Designing a helical binder for a FAM136A-like protein

The target is a FAM136A-like protein (DUF842) from Brassicaceae, possibly a single domain of it. Its site runs along helices, with hydrophobic side chains flanked by polar and charged ones. The binder is an 83-residue minibinder with two helices.

Target sequence: MQKAYFKCAYECFDRTRTHAEISRCAESCSVPITNAQNYFDNEMSVFQERLNRSLVVCQDKFEVAKQQKTRSEAVNDLEHCVNQTVDEAVKTLPNLVSRMKKALSITD

Starting binder: MDEEKKEKKVIKKLMRYAFSPAIKLARRKMYDIVFTGDDEIDFDEIEEIFKEAASRIVRVIWKLMSEEDEEEEEEEEEEEEED

The two are predicted to dock like this:
Amino acid sequence: MQKAYFKCAYECFDRTRTHAEISRCAESCSVPITNAQNYFDNEMSVFQERLNRSLVVCQDKFEVAKQQKTRSEAVNDLEHCVNQTVDEAVKTLPNLVSRMKKALSITD
Amino acid sequence: MDEEKKEKKVIKKLMRYAFSPAIKLARRKMYDIVFTGDDEIDFDEIEEIFKEAASRIVRVIWKLMSEEDEEEEEEEEEEEEED
Repeated sequence: MQKAYFKCAYECFDRTRTHAEISRCAESCSVPITNAQNYFDNEMSVFQERLNRSLVVCQDKFEVAKQQKTRSEAVNDLEHCVNQTVDEAVKTLPNLVSRMKKALSITD
Repeated sequence: MDEEKKEKKVIKKLMRYAFSPAIKLARRKMYDIVFTGDDEIDFDEIEEIFKEAASRIVRVIWKLMSEEDEEEEEEEEEEEEED
């Protein structure tokens, strides 16, 4: 991936090109890397947002449980909800990495 | 503002921010493997950090729910968070 960027940028330096032409050429060489970075940022944001939404659900369940159960039972239910949320979130990380590695292969 | 509203506000803050360090660590490690790295991600390390954050949430909430009389004596320092 990085080798492809440097090879692309290296080839932009042609004696027949103006400084502006070389600059535009080199800028286009970074587009695959920039696209990969944007994809990475988006995927991490989606992961964080999903986790936050699942935690909001846990909080909502806890508020209801406090009205229907003892405090001890409500906290235990919250503990299970948070732990299950964490387990599910962590399980998605290997697939997330695999998808992002594919983005690297595409940008090659 | 009654104690129930104060409690709800504290729990909301915990849920929002407790995992921030874990997410930052995961983000950094995944960035390294995707863009710079020949390292493999230790998903067990990431899992530990997330579980630690989950345990902290539960412990703080348990303190809040156990007894405010006891918590007032022990956790006054934790309540000093100000903007």

All structures and changes in binding described here are computed, and none has been measured. Each trial mutates the working design, the best binder so far, and is compared with it. Whenever a contact is described, the binder residue comes first and its target partners follow.

Trial 1. What does K12R/P21I/F43Y do? Lys12 grazes target Gln59, Pro21 has no steady partner, and Phe43 rests on Leu93, Pro94 and Val97.

Prediction: Affinity is lower. Arg12 hydrogen-bonds to Gln59 and Tyr43 keeps the ring's contacts, but Met30 loses Leu96 and Val97, and Val34 loses Met100. Replacing the proline may reshape the first helix.

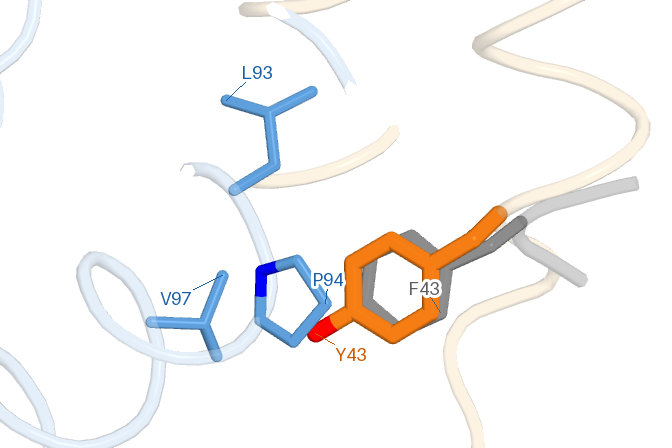
F43Y beside target Leu93, Pro94 and Val97, with the old side chain gray, the new one orange and target residues blue. The close-ups each come from a single predicted structure, whose polar contacts are dashed; the discussion ignores those that don't recur across predictions.

Trial 2. How does M30F/E47I/V58G fare? Met30 nestles among target Phe40, Met44, Leu93, Leu96 and Val97. Glu47 touches Val90 near the like-charged Asp87, and Val58 meets Glu79.

Prediction: Affinity is far lower, and no reliable complex emerges. A rigid ring may crowd methionine's pocket, and glycine may weaken the second helix.

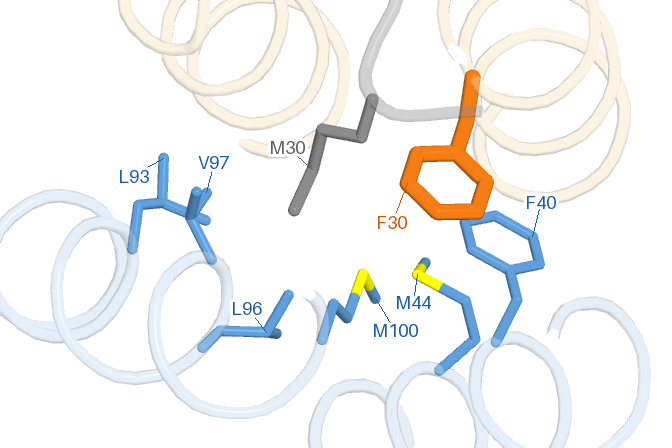
M30F with target Phe40, Met44, Leu93, Leu96, Val97 and Met100.

Trial 3. What about F19Y/I23F/E47D? Phe19 lies against target Leu51, Leu55 and Val86, Ile23 against Gln48 and Leu51, and Glu47 against Val90.

Prediction: Binding is expected to diminish sharply, leaving the binder's placement uncertain. A hydroxyl among hydrophobic residues, or extra bulk at 23, could be responsible.

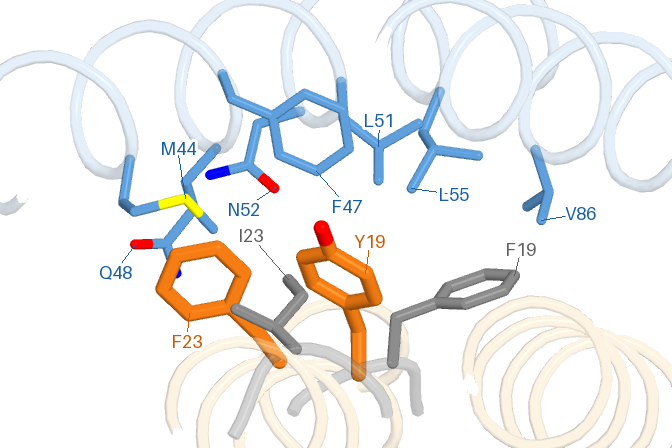
F19Y/I23F near target Gln48, Leu51, Leu55 and Val86.

Trial 4. What follows from Y17N/F43Y/S66K? Binder Tyr17 and Ser66 lack steady partners, while Phe43 covers target Leu93, Pro94 and Val97.

Prediction: These mutations are predicted to boost binding, and they enter the working design. Tyr43 holds Leu93 and Pro94, Asn17 and Lys66 stay off the interface, and Glu68 gains a salt bridge to Arg71. These contacts do not clearly explain the gain.

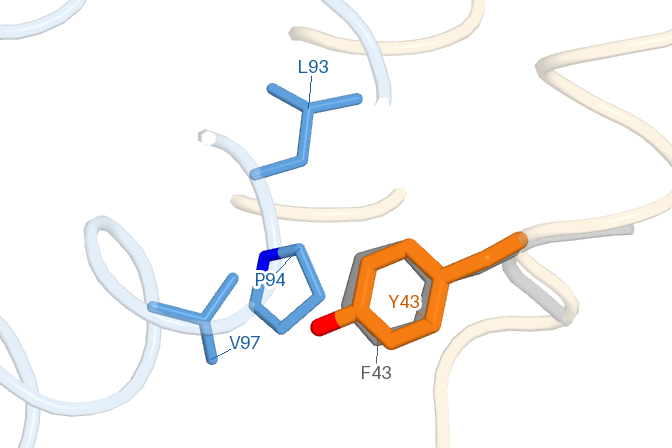
F43Y against target Leu93, Pro94 and Val97.

Trial 5. How does K12R/Y31K/I41V/V58I compare? Lys12 brushes target Gln59, Tyr31 touches Phe40, Ile41 touches Val97, and Val58 touches Glu79.

Prediction: Affinity is higher, so this becomes the working design. Arg12 meets Val56, Lys31 and Val41 retain the old partners, and Ile58 additionally reaches Leu78. Fuller hydrophobic packing at 58 may contribute.

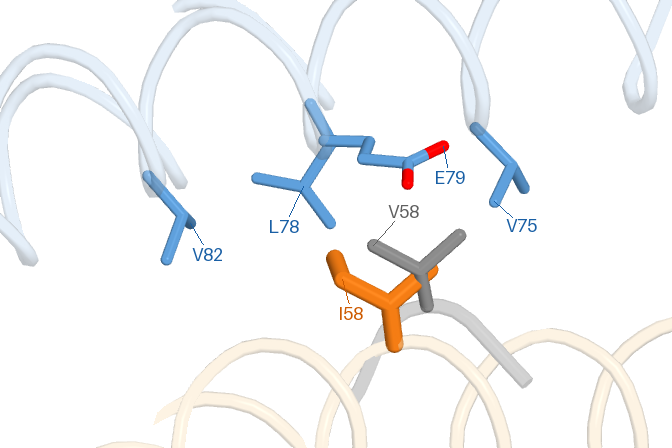
V58I among target Val75, Leu78, Glu79 and Val82.

Trial 6. What happens with R27S/V41R/I61V? Arg27 lies across target Phe40 and Met44 and forms a salt bridge with Asp41. Val41 contacts Val97, and Ile61 contacts Leu78.

Prediction: A large drop in affinity is expected, with no dependable binding arrangement. Serine is probably too short to replace arginine's packing and cannot supply its charge, though the other mutations may also matter.

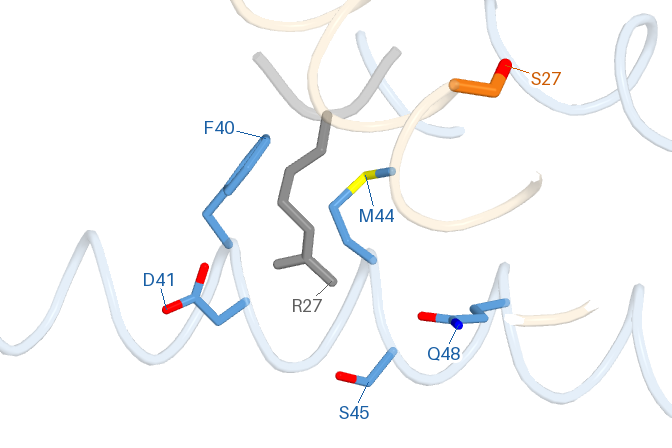
R27S laid onto the earlier pose, near target Phe40, Asp41 and Met44.

Trial 7. What does F19Y/E40F/E47D/D69A bring? Phe19 contacts target Leu55, Val82 and Val86, Glu40 grazes Lys101, Glu47 sits near Asp87, and Asp69 pairs with Arg71.

Prediction: Binding is predicted to diminish greatly, and the complex is uncertain. F19Y and E47D recur from trial 3, casting suspicion on both without separating them.

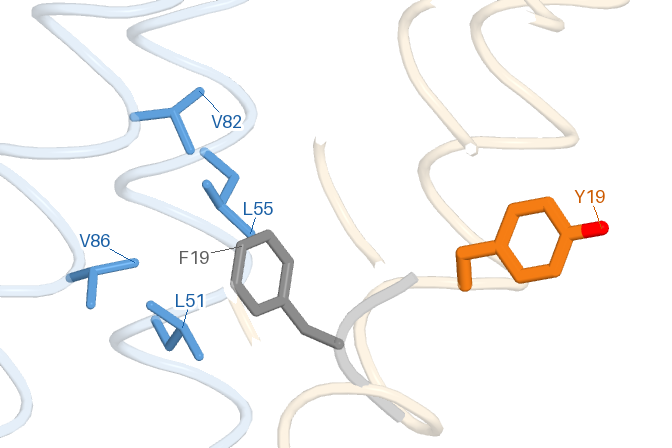
F19Y laid onto the earlier pose, near target Leu51, Leu55, Val82 and Val86.

Trial 8. How does K8Q/I23V/F35E/D69Y perform? Lys8 contacts target Gln59 and Glu63, Ile23 contacts Gln48 and Leu51, and Asp69 pairs with Arg71. Phe35 covers Met1, Ala36, Gln37, Phe40 and Leu104.

Prediction: Affinity is much lower. The binder shifts, and none of the new residues finds a steady partner. Glutamate is plausibly a poor match for the largely hydrophobic patch at 35.

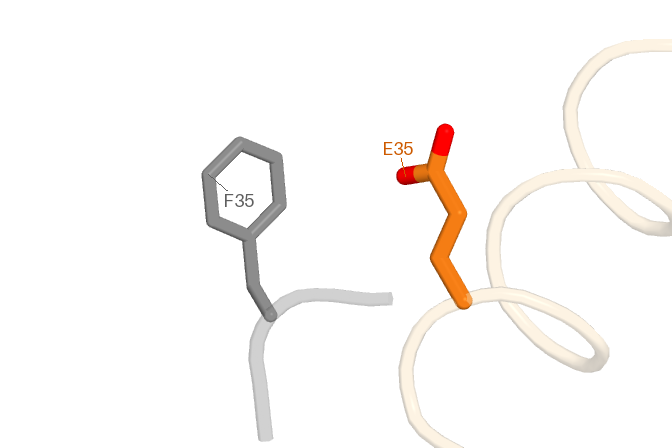
F35E, with the old binder laid onto the new pose and no target residue close enough to draw.

Trial 9. What comes of M30I/K31Y/W62M? Met30 fills its hydrophobic pocket, Lys31 leans on target Phe40, and Trp62 on Ser72 and Val75.

Prediction: Affinity is essentially unchanged, and the working design stays. Ile30 gives up Leu93 and Leu96, Met62 keeps only Val75, and Tyr31 adds a hydrogen bond to Gln37. Gains and losses may cancel.

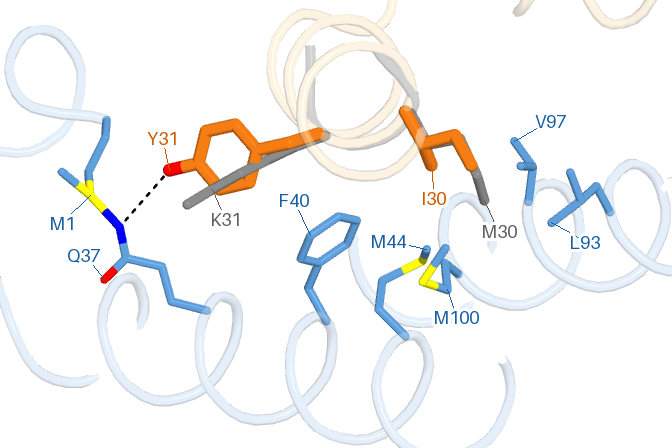
M30I/K31Y near target Gln37, Phe40, Met44, Leu93 and Val97.

Trial 10. What is the effect of E47K/W62A/M65V? Glu47 sits near target Asp87, Trp62 covers Ser72 and Val75, and Met65 contacts Arg71.

Prediction: No appreciable change is expected, so nothing carries forward. Lys47 forms a salt bridge with Asp87, Ala62 only skims Val75, and Val65 touches Arg71 and Val75. Relieving charge repulsion might offset the lost ring, or neither may matter much.

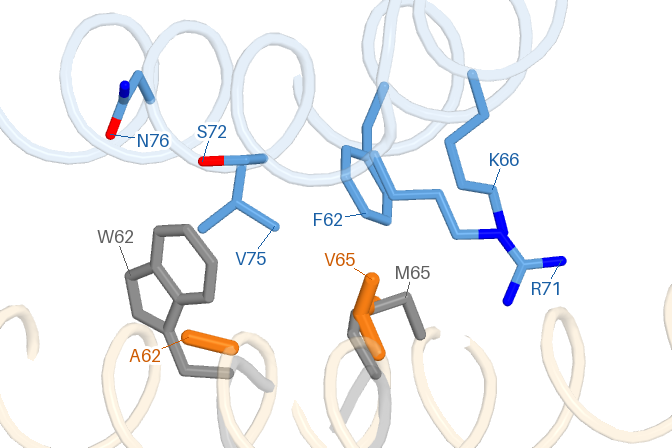
M65V/W62A near target Phe62, Arg71, Ser72 and Val75.

Trial 11. Where does I33E/F35I/D69E lead? Ile33 grazes target Lys101, Phe35 covers the patch around Phe40, and Asp69 pairs with Arg71.

Prediction: The set is expected to enhance affinity and joins the working design. Glu33 packs against Val97 and forms a salt bridge with Lys101, a plausible source of the gain. Ile35 retains Ala36, Gln37 and Phe40. Glu69 rests against Arg71, while Glu72 takes up a salt bridge to it.

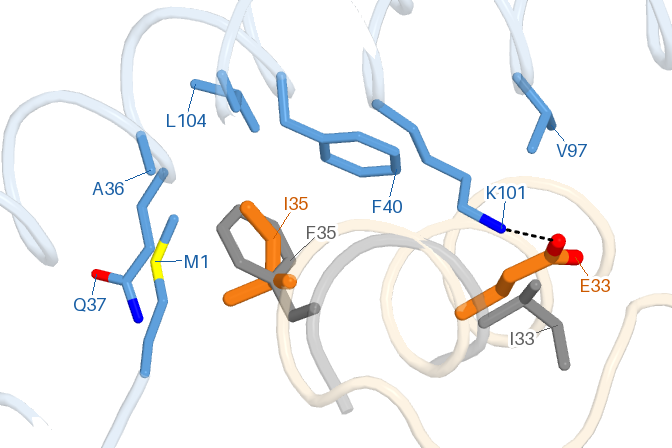
F35I/I33E with target Ala36, Gln37, Phe40, Val97 and Lys101.

Trial 12. What does I23V/D44E/M65V do? Ile23 touches target Gln48 and Leu51, Asp44 has no steady partner, and Met65 now spans Phe62, Arg71 and Val75.

Prediction: These mutations are expected to reduce affinity. Val23 loses Leu51, Val65 loses Phe62, and Glu72 no longer pairs with Arg71. The shorter side chains may leave gaps.

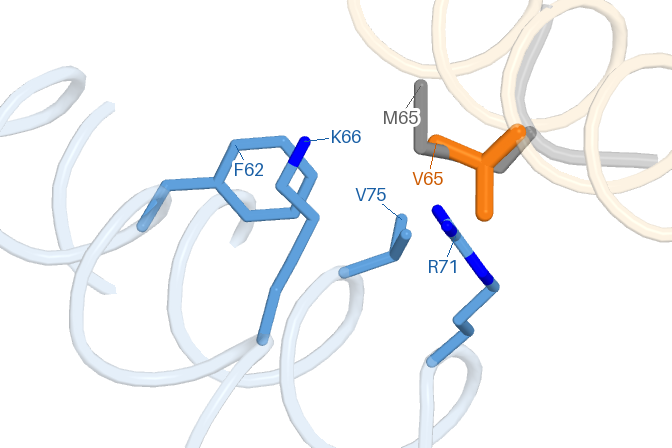
M65V near target Phe62, Lys66, Arg71 and Val75.

Trial 13. How does I23M/Y43R/E69D turn out? Ile23 contacts target Gln48 and Leu51, Tyr43 covers Leu93, Pro94 and Val97, and Glu69 meets Arg71.

Prediction: Affinity is far lower. Met23 trades Leu51 for Phe47, Arg43 keeps only Pro94, and Asp69 scarcely reaches Arg71. Arg27 also loses Phe40 and Asp41. Removing the aromatic cover at 43 may unsettle this end of the interface.

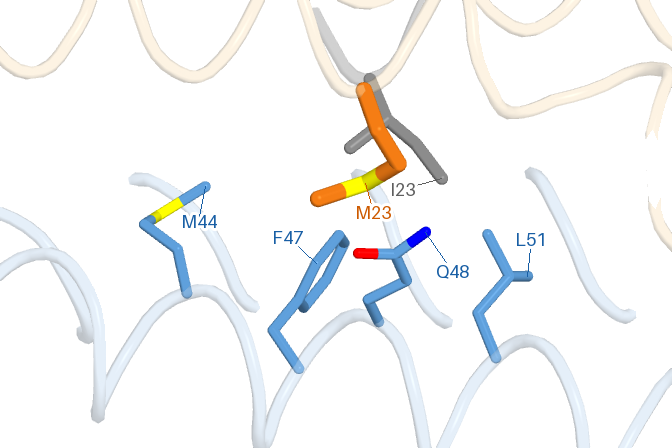
I23M among target Met44, Phe47, Gln48 and Leu51.

Trial 14. What about I35E/Y43M/E69Y? Ile35 touches target Ala36, Gln37 and Phe40, Tyr43 lies on the patch around Pro94, and Glu69 on Arg71.

Prediction: Binding is predicted to diminish steeply, with no trustworthy placement. Glu35 and Tyr69 echo trial 8, and losing the ring at 43 echoes trial 13, so any could contribute.

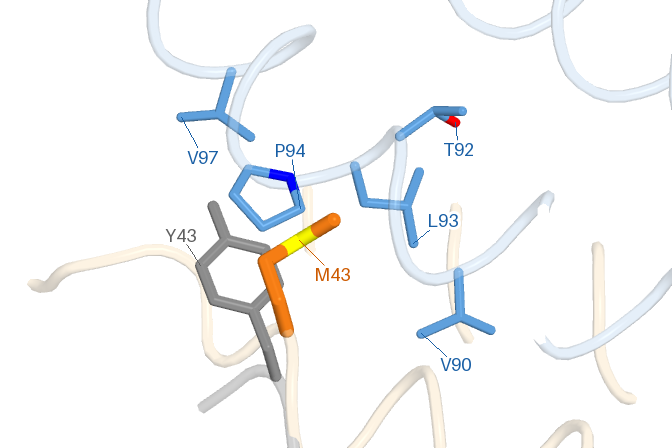
Y43M laid onto the earlier pose, near target Leu93, Pro94 and Val97.

Trial 15. How does M30I/K31Y/M65V compare? Met30 occupies its pocket, Lys31 touches target Phe40, and Met65 spans Phe62, Arg71 and Val75.

Prediction: Affinity is lower. Tyr31 hydrogen-bonds to Gln37, but Ile30 loses Leu93 and Leu96, and Val65 loses Phe62. M65V may cost more here than in trial 10, where Met65 was not touching Phe62.

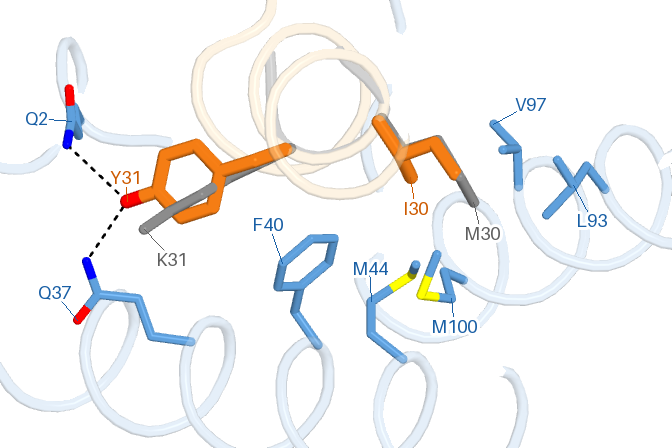
M30I/K31Y beside target Gln37, Phe40, Met44, Leu93 and Val97.

Trial 16. What follows from K5E/I23V/W62A? Lys5 has no steady partner, Ile23 meets target Gln48 and Leu51, and Trp62 meets Ser72 and Val75.

Prediction: Affinity stays about level, and the working design is retained. Val23 keeps only Gln48, and Ala62 hardly reaches Val75. Together with trials 9 and 10, this suggests the tryptophan is dispensable.

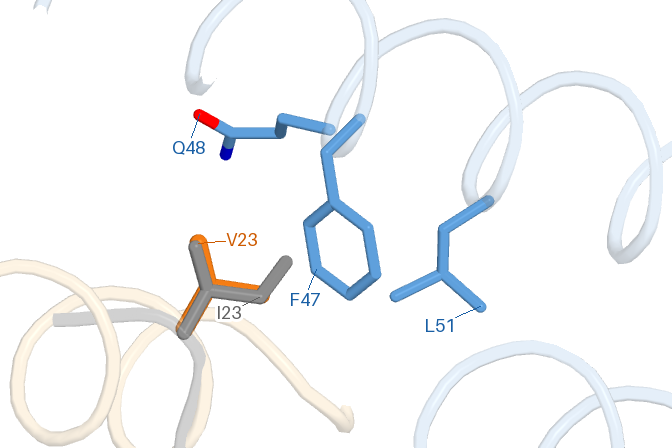
I23V near target Phe47, Gln48 and Leu51.

Trial 17. What does K31R/V34I/E47Q bring? Lys31 touches target Phe40, Val34 touches Phe40, Val97 and Met100, and Glu47 lies on Val90 near Asp87.

Prediction: Little change in binding is expected, and the mutations are not kept. Arg31 adds Gln37, Ile34 keeps valine's partners, and Gln47 hydrogen-bonds to Asp87. Again, removing the like charge brings no evident net benefit.

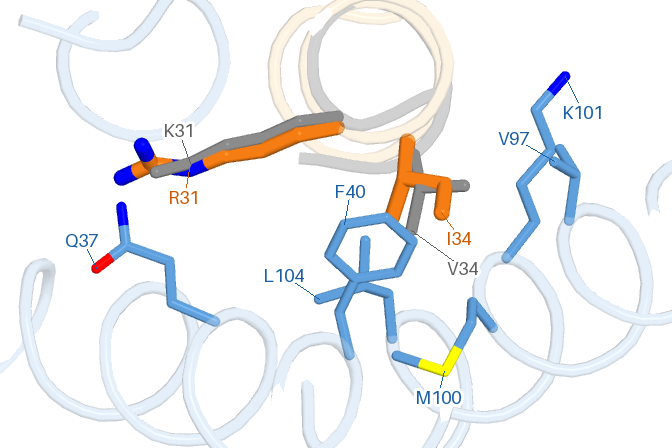
V34I/K31R with target Gln37, Phe40, Val97 and Met100.

The best design overall comes from trial 11 and combines the mutations of trials 4, 5 and 11. Its predicted affinity is far higher than the starting binder's, and its interface is modelled with confidence.

Final binder: MDEEKKEKKVIRKLMRNAFSPAIKLARRKMKDEVITGDDEVDYDEIEEIFKEAASRIIRVIWKLMKEEEEEEEEEEEEEEEED

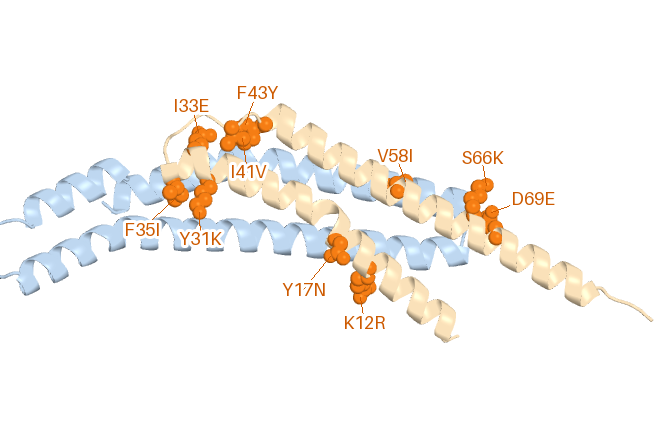
The final complex, with the target pale blue, the binder pale orange and side chains that differ from the start as orange spheres.

What does this target want? Because mutations came in groups, individual preferences remain inferences. The predictions favor a long hydrophobic strip: Phe19 on target Leu55 and Val86, flexible Met30 between Phe40 and Leu93, a nonpolar residue at 35 beside Phe40, and an aromatic ring at 43 over Pro94. Ile58 on Leu78 and Met65 on Phe62 extend that strip. They also favor complementary charges alongside it: Arg27 with Asp41, Glu33 with Lys101, and acidic residues near Arg71.

Binder positions 31 and 62 appear tolerant, and 47 accepts lysine or glutamine. The predictions argue against glutamate at 35, serine at 27, glycine at 58, phenylalanine at 30, loss of the ring at 43, and tyrosine at 19 combined with aspartate at 47.